The target is an XRE family transcriptional regulator from an unclassified Collinsella, or possibly one domain of it: MTAPASTKYKVSKKVVKRYLADHDLTQKQLAQMAGITPGALSALIRCQRDMRVGNLFALADAMRMDPRDLVEKVDE

The starting binder is a nanobody, numbered sequentially along its chain: QVQLVESGGGSVQAGGSLRLSCVASGDTSRISFMGWFRQAPGKEREGVAALIIELGATYYADSVKGRFTVSLDNAKNTVYLQMNSLKPEDTALYYCAAIIRKPKSEEGGGKLGYWGQGTQVTVSA

Every structure and every effect on binding described here comes from computational prediction rather than measurement.

Is a gain, a loss or no change in binding predicted from the binder mutations S32E+G108Y? A loss. In the starting design, S32 of CDR1 hydrogen-bonds to target D66 and rests against target R68, while G108 of CDR3 only grazes target R64. The mutant cannot be placed reliably on the target. A glutamate beside the acidic D66 may be repelled, but the bulky tyrosine could also be responsible. The starting design remains the reference, the best design so far and the basis for the next mutant.

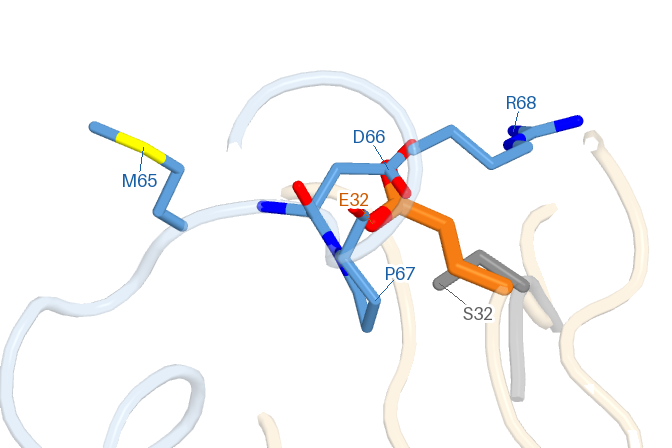
S32E is overlaid on the reference pose near target D66 and R68, with the old side chain gray, the new one orange and target residues blue. Dashes in these pictures mark polar contacts in a single prediction; some don't hold up in repeat predictions, and the text doesn't count them.

Does S32R+F33Y leave predicted binding unchanged? No, it goes down. Binder F33 lies against a hydrophobic patch formed by target L56, F57 and P67. Tyrosine brings a hydroxyl to that nonpolar surface, and arginine at binder position 32 puts a positive charge near target R68. Either could be unfavorable, but the mutant has no dependable pose to examine. The reference is kept.

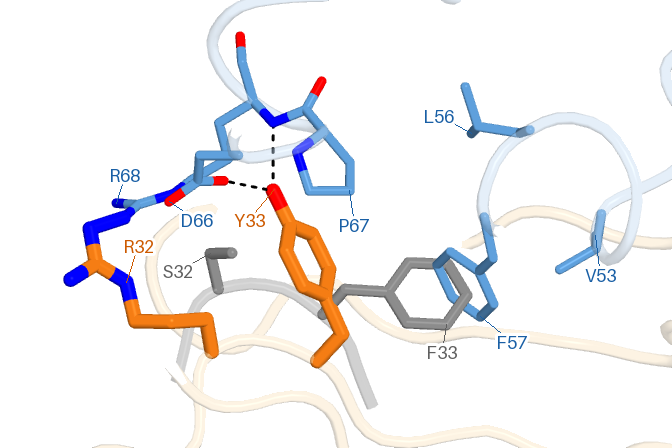
S32R and F33Y are shown with target L56, F57, D66, P67 and R68.

How does I53D+G110Q alter the modelled interaction between binder and target? The interaction is diminished. Binder I53, in CDR2, makes only glancing contact with target R68, and binder G110 hydrogen-bonds through its backbone to target R64. An aspartate near an arginine might look attractive, yet the mutant settles into no clear binding mode, so its contacts cannot explain the loss. Neither mutation is carried forward.

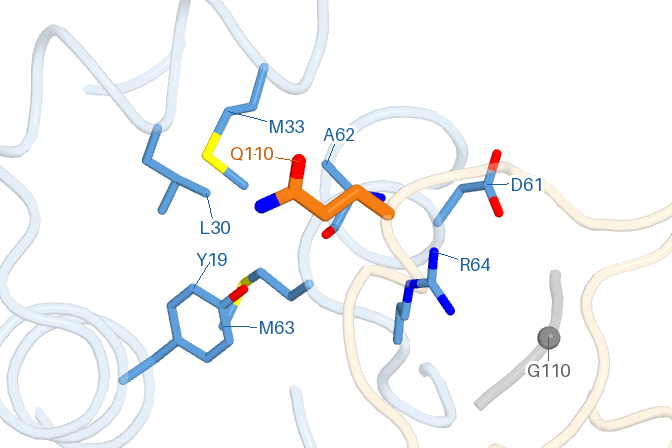
G110Q is overlaid on the reference pose near target D61, A62, M63 and R64.

Up, down or flat: how does L112P affect predicted binding? Up, by a large margin. In the binder's CDR3, L112 touches target R64 and M65, whereas proline lies against target D61 and R64. Elsewhere in the loop, binder R101 gains a salt bridge with target D69, and binder K111 comes into contact with target D61. Proline restricts its own backbone, so it plausibly holds the loop in a shape that suits this surface. The mutant becomes the reference.

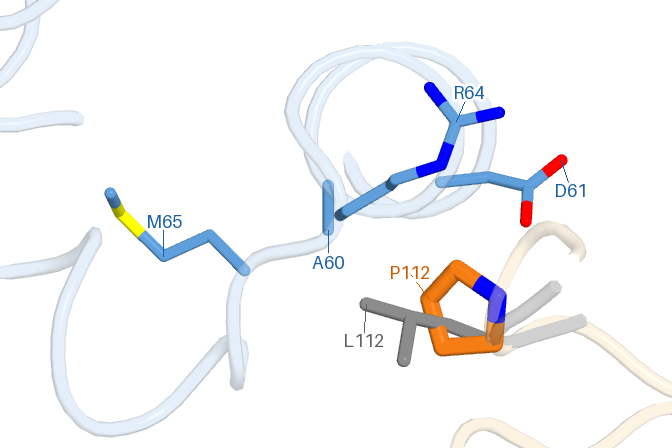
L112P is shown with target A60, D61, R64 and M65.

Is M34T+G110Q expected to enhance binding? No, it is expected to reduce it. Binder position 34 has no persistent contact with the target as either methionine or threonine, and position 110 now only brushes target R64 as either glycine or glutamine. However, the salt bridge from binder R101 to target D69 disappears. Residue 34 usually points into a nanobody's core, so threonine may disturb the loops indirectly, although the two mutations are not separated. The reference stands.

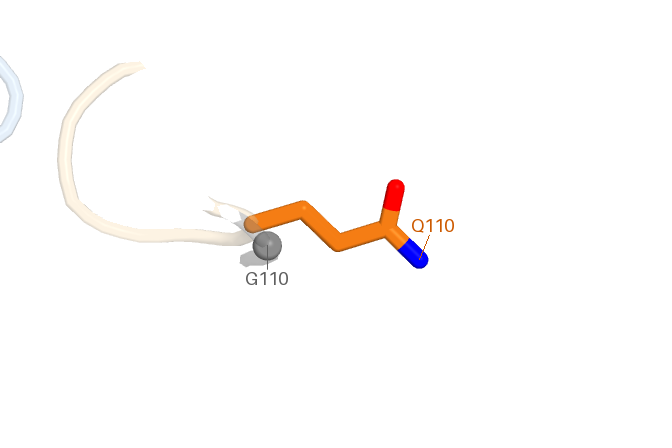
G110Q is shown with no target residue close enough to be drawn.

Gain, loss or no change in computed binding from G113L? A large loss. Binder G113, at the end of CDR3, forms a backbone hydrogen bond to target D61, and the leucine mutant yields no trustworthy complex. A reasonable inference is that the interface, with its present side chains, cannot accommodate the added bulk. The reference keeps its glycine.

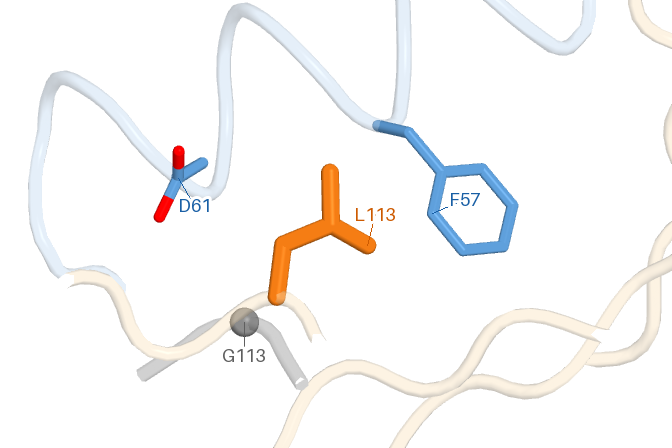
G113L is shown with target F57 and D61.

Does F33Y+G110F leave modelled binding unchanged? No, it goes down sharply. In the reference, binder F33 covers target L56, F57 and P67, while G110 has only fleeting contact with target R64. The mutant's position on the target is uncertain. Both mutants containing F33Y have now lost ground, which suggests that the patch dislikes the larger, more polar ring, but each also carries another mutation. The reference is unchanged.

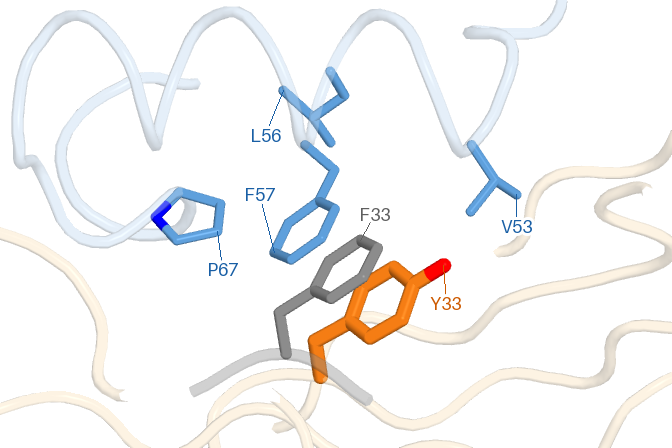
F33Y is shown with target V53, L56, F57 and P67.

How does K102L+G110Q alter the predicted interaction? The interaction is enhanced. Binder K102 has no lasting contact with the target, but L102 leans against target R64, and Q110 forms a backbone hydrogen bond to the same arginine. Leucine can cover the nonpolar stem of an arginine, and it also removes a positive charge from the vicinity. G110Q has appeared in two losing pairs, which makes K102L the tempting explanation, but neither is tested alone. Both join L112P in the new reference.

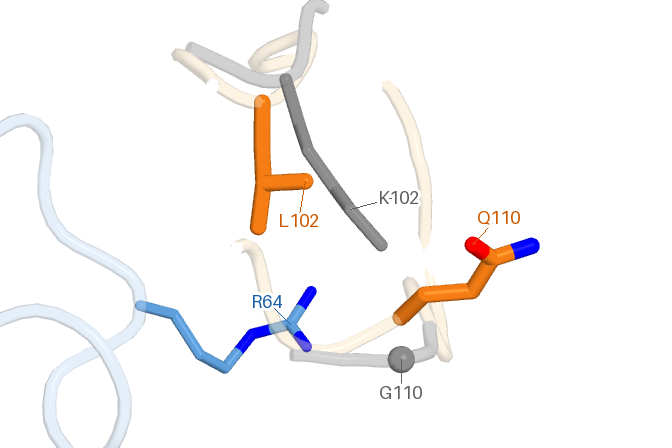
K102L and G110Q are shown with target R64.

Does P112S send computed binding up, send it down or leave it flat? Down. Binder P112 sits against target D61 and R64, and serine exchanges those contacts for a hydrogen bond to D61. Its neighbors also let go: binder G109 loses a backbone hydrogen bond to target R64, and K111 no longer touches target D61. The new polar contact apparently does not make up for a more flexible loop. Proline stays in the reference.

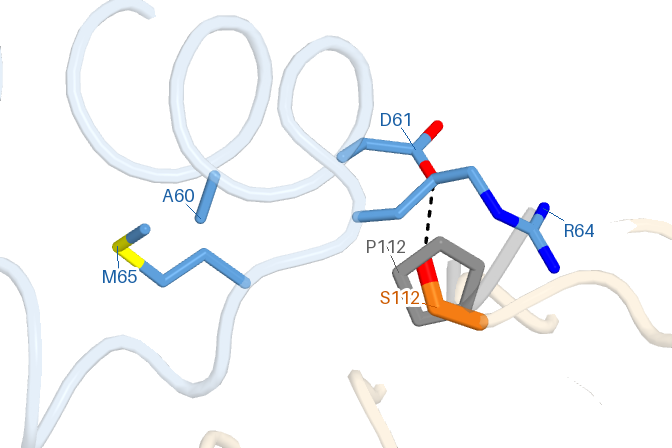
P112S is shown with target A60, D61, R64 and M65.

Does F33K enhance predicted binding? No, it greatly reduces it. The mutation replaces the binder's aromatic contact with target L56, F57 and P67 by a charged side chain, and no convincing bound arrangement emerges. Here the loss belongs to position 33 alone. Burying an ammonium group against a hydrophobic patch is probably too costly. The mutation is discarded.

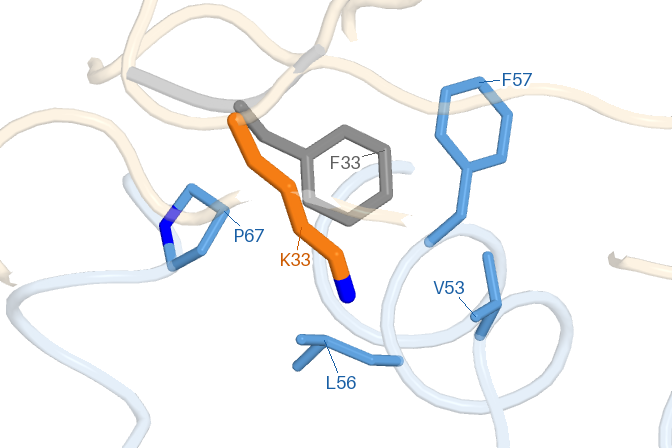
F33K is overlaid on the reference pose beside target V53, L56, F57 and P67.

Is a gain, a loss or no change expected from S32F+I99T? A large loss. Binder S32 hydrogen-bonds to target D66, and I99 of CDR3 nestles among target F57, A60, D61 and P67. Phenylalanine lacks serine's hydroxyl and needs much more room, while threonine offers less nonpolar surface than isoleucine. Either could upset the fit, and the mutant has no reliable pose to distinguish them. The reference is retained.

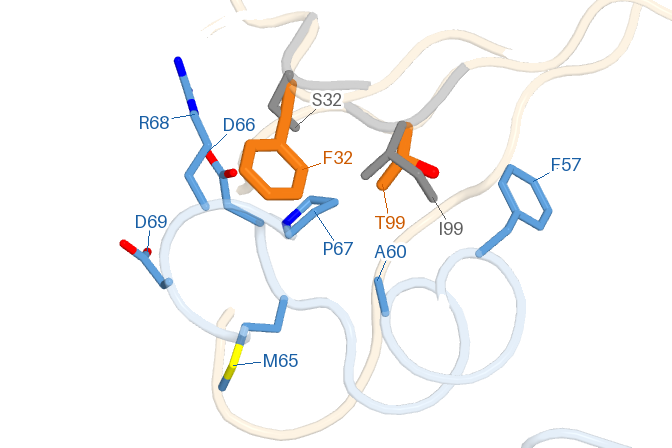
S32F and I99T are overlaid on the reference pose near target F57, A60, D66, P67 and R68.

Does P112Q leave computed binding unchanged? No, it drops steeply. Glutamine touches target R64 and M65, much as the original leucine does, and adds a hydrogen bond to the M65 backbone. Yet binder positions 111 and 112 both lose contact with target D61, and binder G109 again loses its bond to target R64. Leucine, serine and glutamine all fare worse than proline, supporting the idea that loop shape matters more here than an extra hydrogen bond. The reference keeps P112.

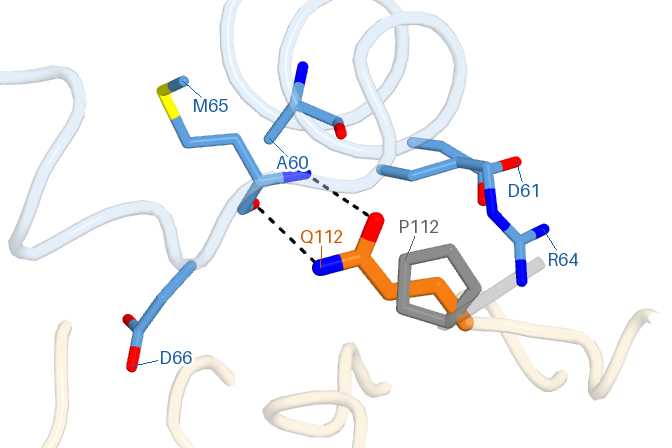
P112Q is shown with target D61, R64, M65 and D66.

How does L55Q alter the modelled interaction? The interaction is greatly diminished. Binder L55, in CDR2, lies against target Y9 and R68, and glutamine reaches the same residues. What disappears is the hydrogen bond from binder Y59 to the backbone of target Y9. A polar amide may be a poorer partner for the aromatic ring and may shift the loop, though the contacts only partly explain so large an effect. Leucine is retained.

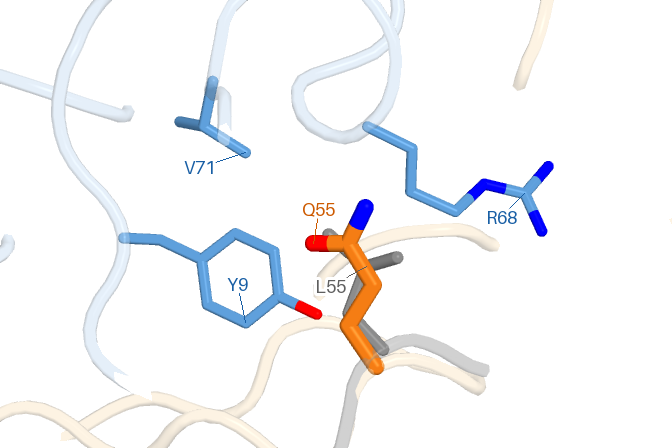
L55Q is shown with target Y9, R68 and V71.

Up, down or flat: where does predicted binding go with L55V+Y59H? Far down. Binder V55 still meets target Y9 and R68, and H59 still meets target M51, but the tyrosine's hydrogen bond to the Y9 backbone is gone. Farther away, binder F33 loses target L56 and binder F37 loses target V53. The shorter side chains may change how the whole nanobody sits, with the share of each unknown. The reference stays as it is.

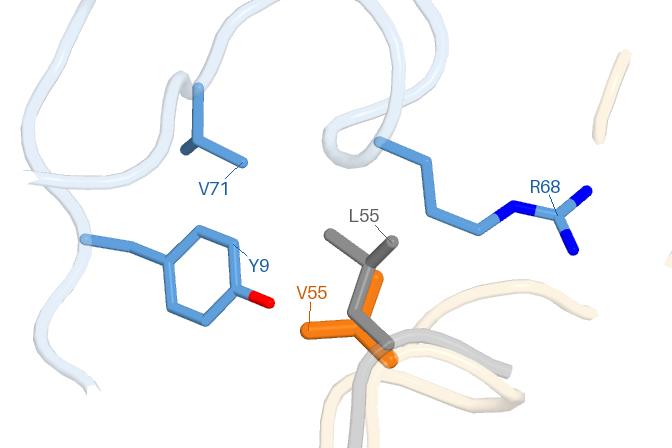
L55V is shown with target Y9, R68 and V71.

Is A50N predicted to enhance binding? No, it is predicted to reduce it severely. The methyl group of binder A50, at the start of CDR2, touches target V53. With asparagine there, no well-defined complex is found. A larger, polar side chain probably fits badly against this valine, although size and polarity cannot be told apart. Alanine remains in the reference.

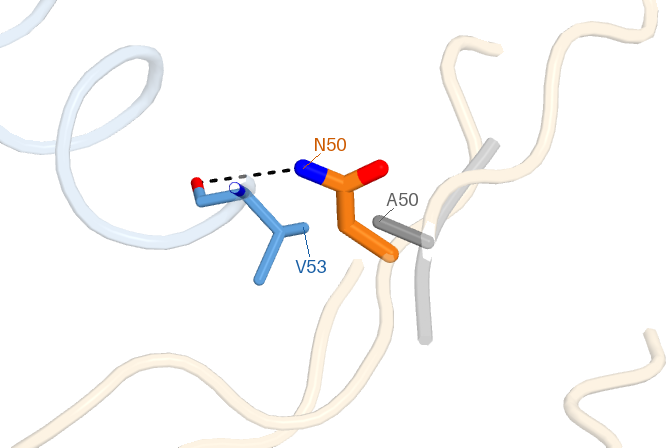
A50N is shown with target V53.

Gain, loss or no change in modelled binding from L55M+Y59V? A large loss. In the reference, binder L55 contacts target Y9 and R68, while Y59 bonds to the Y9 backbone and rests on target M51. The mutant cannot be positioned with any certainty. Valine cannot supply tyrosine's hydrogen bond, which is also missing in the other two losing mutants at position 55, but the more flexible methionine may contribute too. Neither mutation is kept.

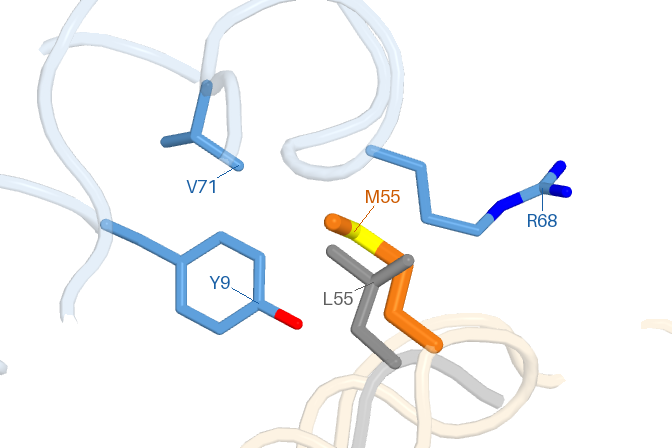
L55M is shown with target Y9, R68 and V71.

Does F33L+G113L leave predicted binding unchanged? No, it goes up. Binder L33 keeps the contacts with target L56, F57 and P67, while L113 trades glycine's backbone hydrogen bond for packing against target F57 and D61. Binder Y59 also reaches target L56. The gain comes even though binder S32 releases target D66 and R68, and G109 loses its bond to target R64. G113L alone is a large loss in an earlier reference. Since both leucines touch target F57, the smaller residue at 33 may make room for the larger one at 113. The pair enters the reference.

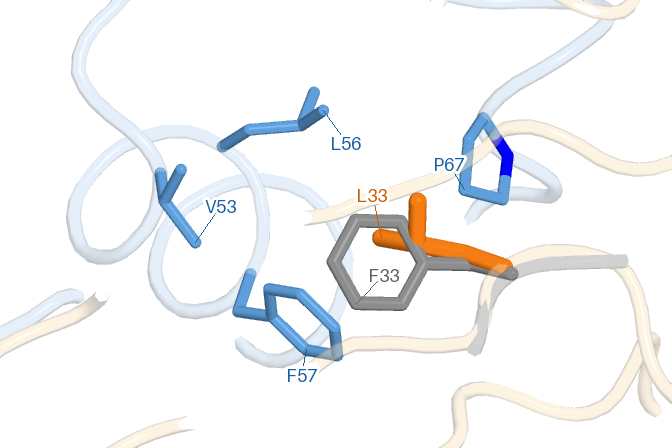
F33L is shown with target V53, L56, F57 and P67.

How does the reversal L33F alter the computed interaction? The interaction is greatly diminished. Binder L33 fits against target L56, F57 and P67, but restoring phenylalanine leaves no credible pose. This isolates position 33: phenylalanine is compatible with binder G113, yet fares badly both times it accompanies L113. Crowding around target F57 is the likely cause. The reference keeps both leucines.

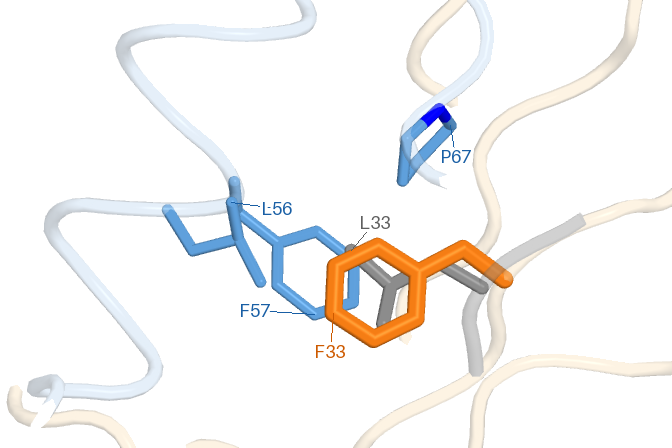
L33F is shown with target L56, F57 and P67.

The best design overall carries F33L+K102L+G110Q+L112P+G113L, has a confidently modelled interface and is predicted to bind far better than the starting nanobody: QVQLVESGGGSVQAGGSLRLSCVASGDTSRISLMGWFRQAPGKEREGVAALIIELGATYYADSVKGRFTVSLDNAKNTVYLQMNSLKPEDTALYYCAAIIRLPKSEEGGQKPLYWGQGTQVTVSA

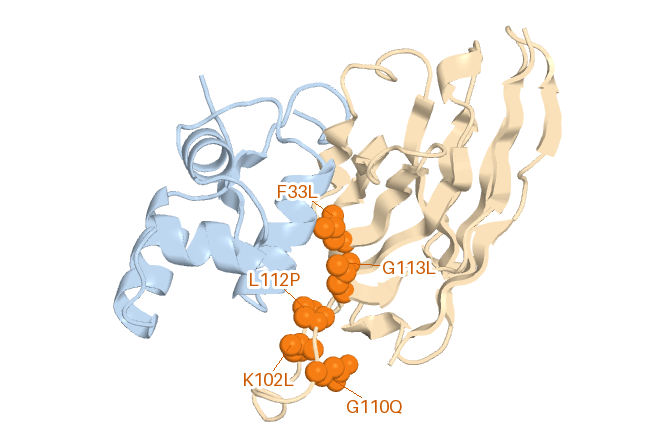
The whole final complex is shown with the target pale blue, the binder pale orange and the side chains that differ from the start as orange spheres.

For this target, the predictions favor a closely fitted nonpolar surface over target V53, L56, F57 and P67, supplied by binder L33, F37, A50, A97, I99 and L113. Sizes are best chosen together: leucine at 113 is favored with leucine at 33, but not with phenylalanine. Position 50 does better as a small alanine than as asparagine, and a lysine at 33 is to be avoided.

Around target Y9 and R68, the predictions favor keeping binder L55 as a hydrophobic contact and Y59 for its hydrogen bond to the target backbone. Binder E54 forms a salt bridge with target R68, though no mutant tests its value. Around target D61 and R64, they favor proline at binder position 112, along with L102 and Q110 as a pair. The trade to avoid is giving up that proline, or a well-fitted hydrophobic side chain, for a polar residue, even one that offers a new hydrogen bond.